User: What surface does this minibinder cover on its target, an ESAT-6-like protein from Lentzea?

Target: MIKVTFGELQSASSQINSAYNKITGELEGLEGRVKAVLAGYDGESSEAYNNAQREWDTAAAELAQVLSSVGVAVQQAADAYQEGERRNASRWG

Starting binder: SSSSEEAMKELMIEMLKRQREMFKLQIGYVETLKEMLKKIIEDDDDDDDDDDDDDKIEEARELAKELEAIKKRMKDNADKMETIAEAMAKA

Advisor: Its two helices lie along an extended, largely nonpolar face of the target's helices. All structures and binding changes here are computed, not measured. Each mutant carries replacements in the binder and is compared with the template, the best design so far.

User: What's the verdict on Y29F, L67Q and A87S?

Advisor: Unfavorable: much weaker predicted binding. In the template, Tyr29 hydrogen-bonds to target Glu31, Leu67 rests on target Leu30, and Ala87 has no consistent partner. The mutant cannot be placed reliably; losing a hydroxyl and making a greasy contact polar may both contribute.

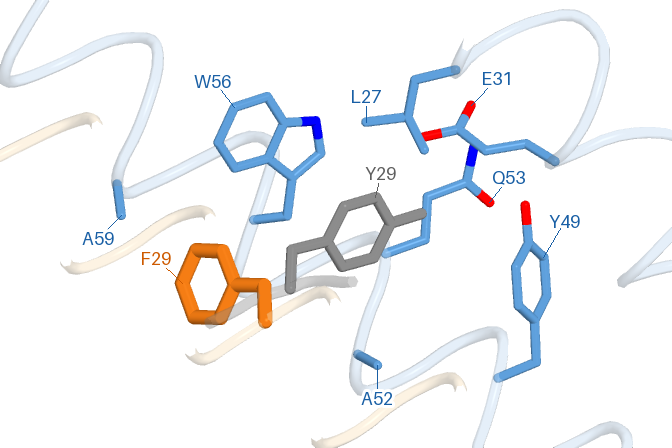
Y29F overlaid on the template's pose near target Glu31 and Trp56, with the old side chain gray, the new orange and target residues blue. In every panel, a dashed line is a polar contact in that particular model; a bond that most other predictions lack is treated as absent in the text.

User: Would L25E with L67F improve on the template?

Advisor: No, a large predicted setback, with no dependable pose. Binder Leu25 normally covers target Trp56, Ala59 and Ala60, a patch probably ill suited to a charge. Phe67 could also crowd target Leu30.

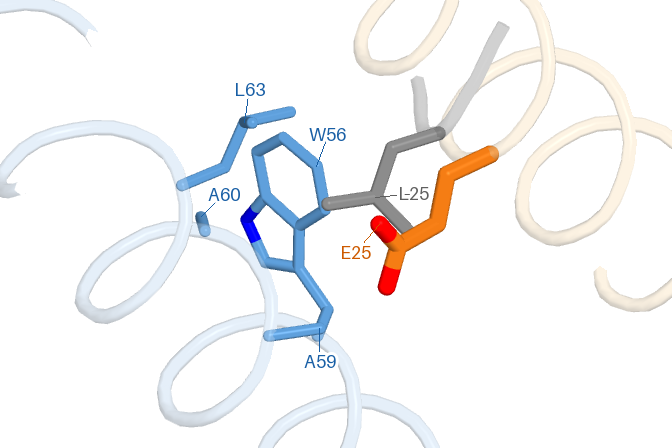
L25E overlaid on the template's pose near target Trp56, Ala59 and Ala60.

User: Is Y29L with L33R a favorable change?

Advisor: No, it is predicted to be strongly unfavorable. Leucine cannot make Tyr29's hydrogen bond, and arginine puts a bulky charge where Leu33 meets target Tyr49. The mutant's placement is too uncertain to read new contacts.

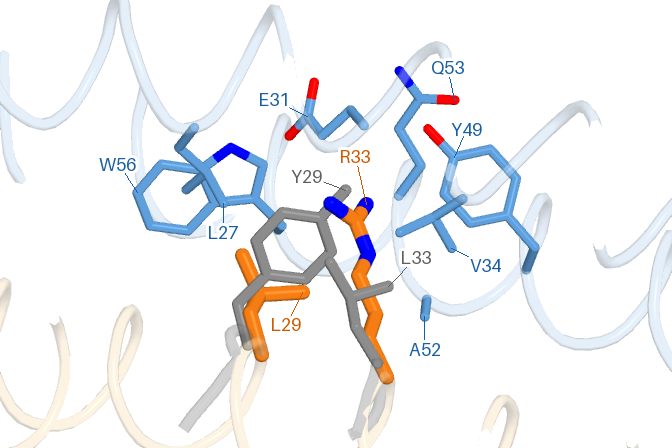
Y29L and L33R overlaid on the template's pose near target Glu31, Tyr49 and Trp56.

User: How do M8L and I70L fare?

Advisor: Favorably: stronger predicted binding. In the first helix, Leu8 keeps methionine's contacts with target Ala77, Ala78 and Tyr81 and adds Phe6, perhaps filling that nonpolar patch better. In the second, Leu70 stays on target Glu26 and Leu27 but leaves Ile23. Either may help, and both enter the template.

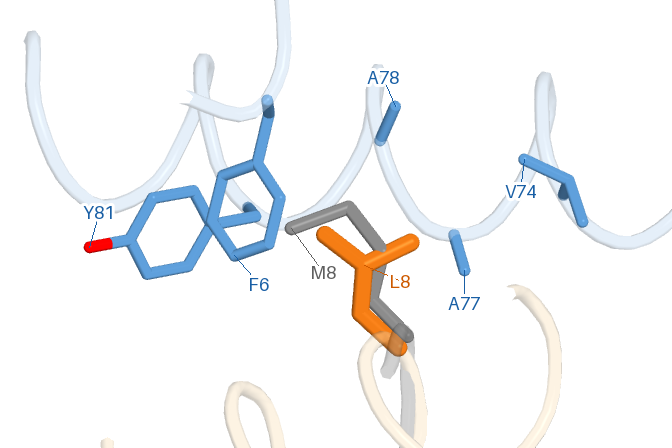
M8L among target Phe6, Ala77, Ala78 and Tyr81.

User: Would switching to R18Q, L63F and I84L help?

Advisor: No, predicted binding falls sharply. Gln18 still meets target Val66, and Leu84 remains peripheral. Phe63 adds target Val37 to leucine's contacts, but binder Glu59 loses its salt bridge to target Arg33, possibly disturbed by the larger ring.

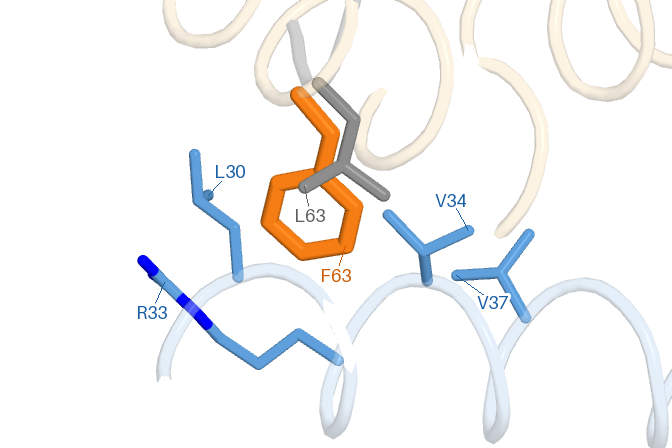
L63F beside target Leu30, Arg33, Val34 and Val37.

User: Are M12L and R18L favorable?

Advisor: Neutral, according to the prediction. Leu12 keeps target Phe6 and Val74 but drops Leu9, while Leu18 extends from target Val66 to Leu67 and Val70. Gains and losses may cancel, and the template stays.

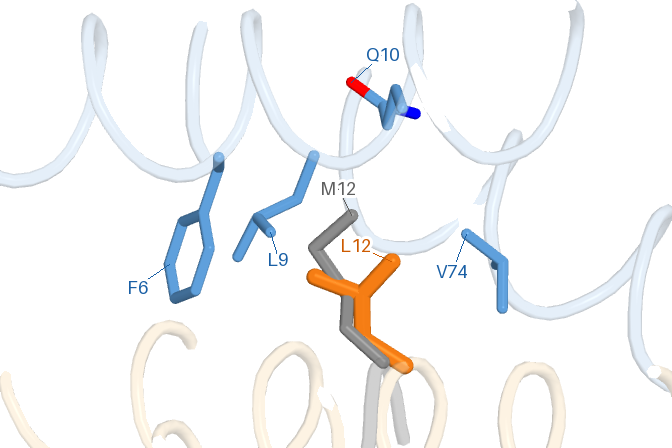
M12L near target Phe6, Leu9 and Val74.

User: What's the verdict on E21I, Y29F and E59I?

Advisor: Unfavorable: far weaker modelled binding. Ile21 loses contact with target Leu63, Phe29 gives up target Glu31 and Trp56, and Ile59 cannot form the salt bridge with target Arg33. Removing two polar links is a plausible cause.

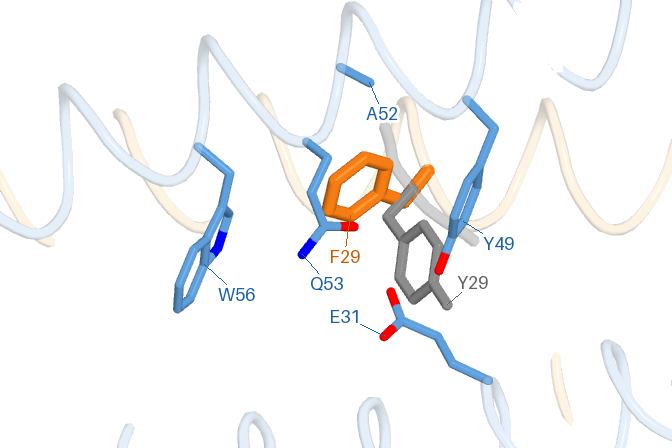
Y29F near target Glu31, Tyr49 and Trp56, with the template overlaid on the mutant's pose.

User: Would L11A with I84V be a better template?

Advisor: Yes, a predicted improvement, so both carry forward. Ala11 keeps target Val74 and releases Ala73. Val84 settles against target Ala12 and Ile16, whereas isoleucine only grazed Leu9 and Ala12. Smaller side chains may let the helices seat better, though neither replacement is tested alone.

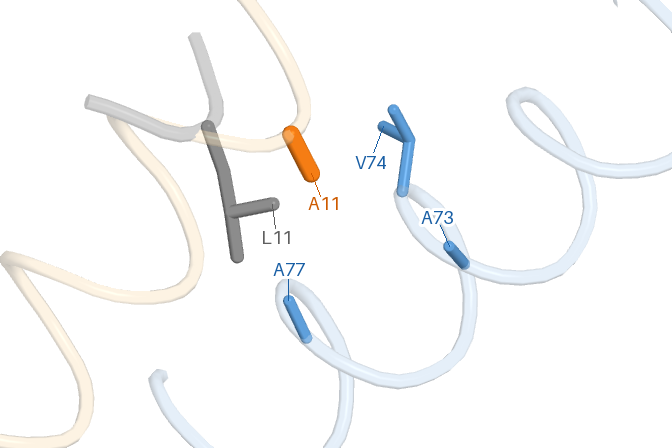
L11A facing target Ala73, Val74 and Ala77.

User: Is M15Q with M74I favorable?

Advisor: No, predicted binding weakens. Gln15 retains target Val70 and Val74 and adds a hydrogen bond to Ser13. Ile74 keeps target Ile23 but loses Leu27, and binder Phe23 and Arg73 both leave target Ile23. Looser packing there may be the cost.

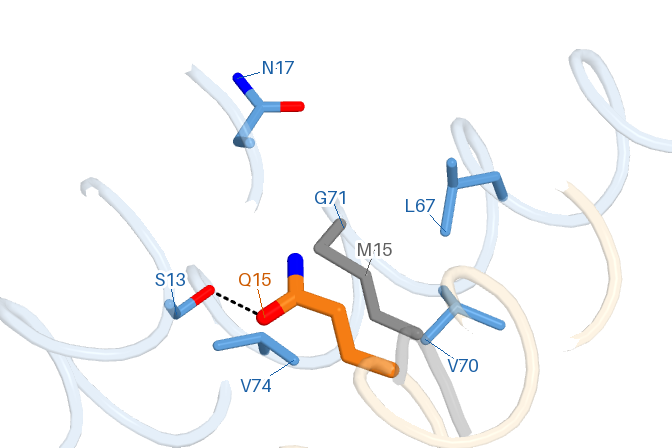
M15Q near target Ser13, Val70 and Val74.

User: How do M12D and Q19D fare?

Advisor: Unfavorably: much weaker predicted binding. Asp12 only brushes target Gln10, which methionine lay against. Asp19 keeps target Tyr20 but loses glutamine's hydrogen bond to Asn17 and its contact with Leu67. Short, charged side chains probably suit this partly buried stretch poorly.

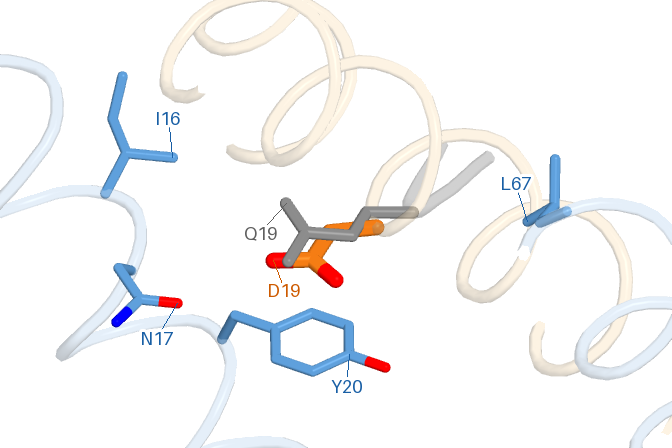
Q19D among target Asn17, Tyr20 and Leu67.

User: Would Y29L with K80T improve on the template?

Advisor: No, a major predicted setback. Thr80 touches target Ile16 just as lysine does. Leu29 keeps target Trp56 but loses Glu31 and its hydrogen bond, making position 29 the likelier cause.

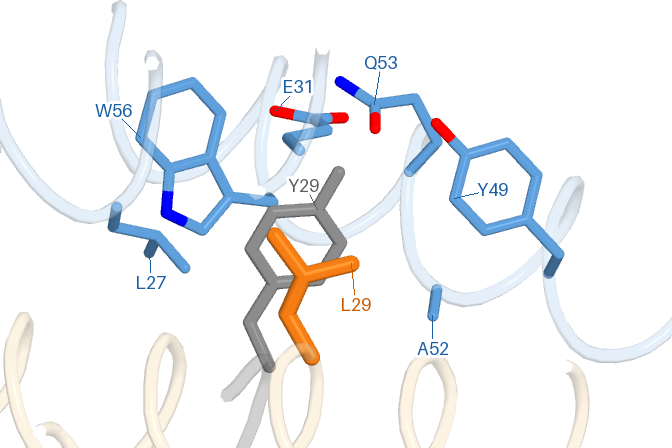
Y29L near target Glu31 and Trp56.

User: Are A11E, R18F and E21P favorable?

Advisor: No, strongly unfavorable in the prediction. Glu11 brings a charge against target Ala73 and Val74, while Phe18 trades target Leu63 and Leu67 for Val70. Pro21 touches target Leu63, but a mid-helix proline may distort the binder's backbone.

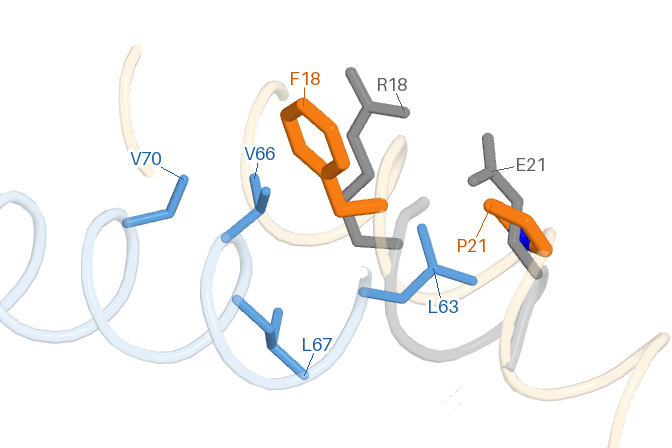
R18F and E21P along target Leu63, Val66, Leu67 and Val70.

User: What's the verdict on E5Q with L8E?

Advisor: Unfavorable: predicted binding drops steeply. Gln5 loses target Phe6 and Tyr81. Glu8 only skims target Gln10 and Tyr81, abandoning the pocket leucine filled, which probably disfavors a charge.

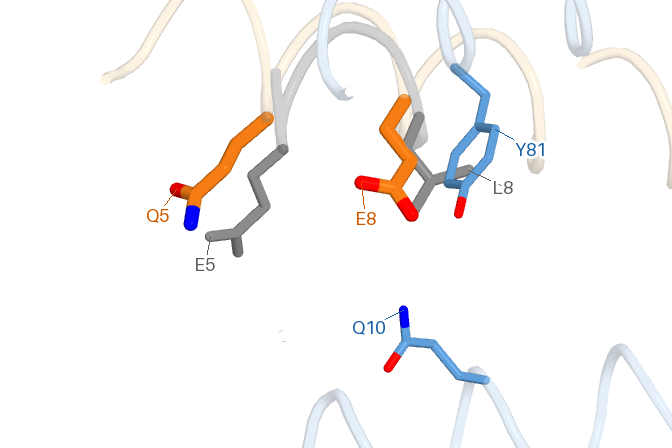
L8E and E5Q near target Gln10 and Tyr81, with the template overlaid on the mutant's pose.

User: Would E21M, Y29K and L33D make a better template?

Advisor: Yes, a predicted improvement, and all three carry forward. Lys29 still lies against target Trp56 and exchanges tyrosine's hydrogen bond for salt bridges with target Glu31 and Asp57. Asp33 hydrogen-bonds to target Tyr49 and Gln53, despite the like charge of Glu31 nearby; leucine made only glancing contact. Met21 remains marginal. This region seems to reward matched polar partners, consistent with the losses in mutants carrying Phe29 or Leu29, though the credit cannot be divided.

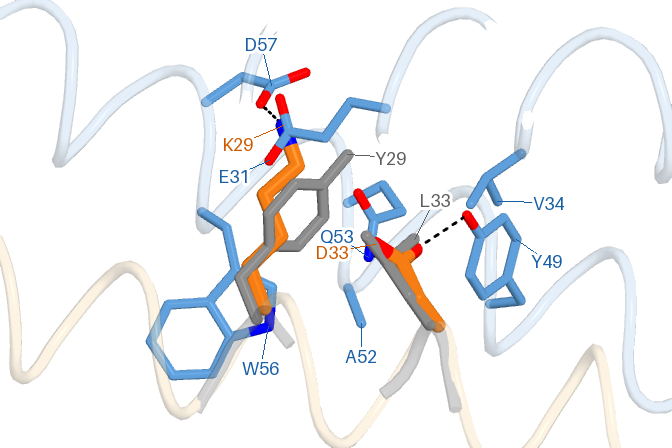
Y29K and L33D among target Glu31, Tyr49, Gln53, Trp56 and Asp57.

User: Is M15Q with Q26M and G28K favorable?

Advisor: Neutral, as modelled, so the template stands. Gln15 preserves the contacts with target Val70 and Val74, Met26 extends from target Leu27 to Ile23 and Thr24, and Lys28 finds no steady partner. This hints that M74I drove the earlier loss, although Met26 could be compensating here.

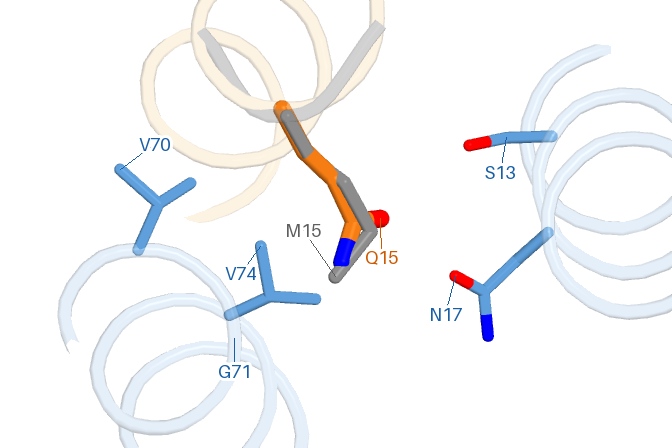
M15Q beside target Ser13, Val70 and Val74.

User: How do I40L and K75E fare?

Advisor: Indifferently: no real predicted change, and neither is kept. Leu40 covers target Leu38 and Tyr41 as isoleucine does, and binder position 75 stays off the interface with either charge.

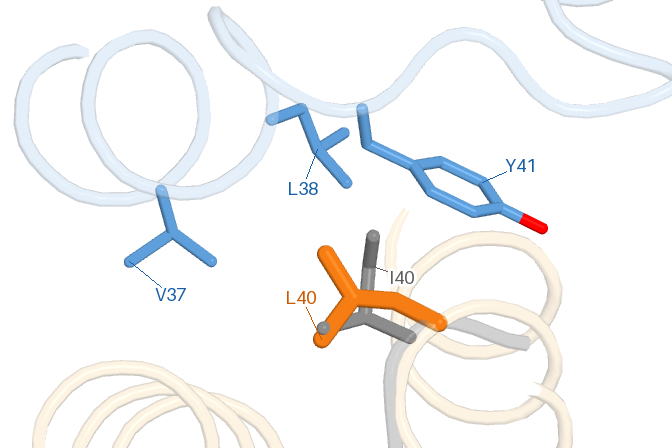
I40L against target Leu38 and Tyr41.

User: Would switching to T32A and K39A help?

Advisor: No, it is predicted to be a lateral move. Ala32 keeps target Tyr49 and adds Trp56, while Ala39 loses target Ser45 and binder Asp33 loses its hydrogen bond to target Gln53. These shifts may offset one another, and the template is unchanged.

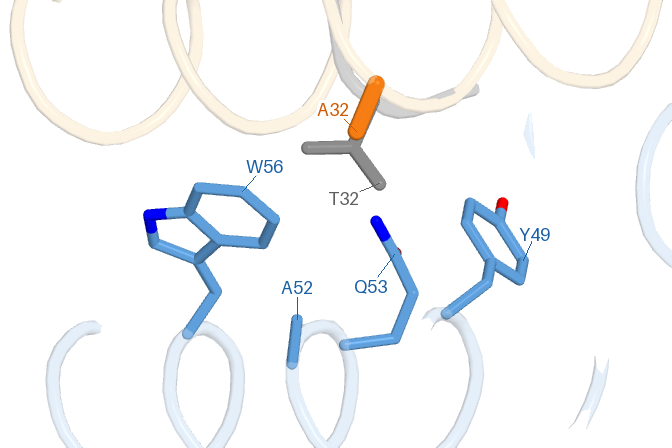
T32A near target Tyr49 and Trp56.

User: Which design is best overall?

Advisor: The template carrying M8L, L11A, E21M, Y29K, L33D, I70L and I84V. It has a confidently modelled interface and far better predicted binding than the start.

Final binder: SSSSEEALKEAMIEMLKRQRMMFKLQIGKVETDKEMLKKIIEDDDDDDDDDDDDDKIEEARELAKELEALKKRMKDNADKMETVAEAMAKA

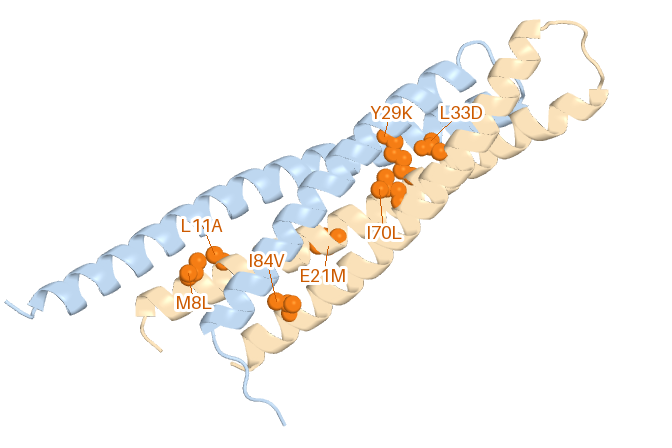
The final complex, with the target pale blue, the binder pale orange and side chains that differ from the start as orange spheres.

User: What does this target want from a binder?

Advisor: The predictions favor nonpolar packing along the helices, with polar partners at specific sites. Binder Leu8 fills the pocket by target Phe6 and Tyr81, Met22 and Leu25 cover the stretch around target Ala60, and Leu63, Leu67, Leu70 and Met74 line the target from Ile23 to Val37. Small side chains appear to suit binder positions 11 and 84.

The favored polar partners are Lys29 for target Glu31 and Asp57, Asp33 for target Tyr49 and Gln53, Gln19 for target Asn17, and Glu59 for target Arg33.

The predictions argue against acidic residues at binder positions 8, 11, 12, 19 and 25, phenylalanine or leucine at 29, phenylalanine at 63 or 67, and proline within the first helix. Because every mutant combines replacements, each preference remains an inference.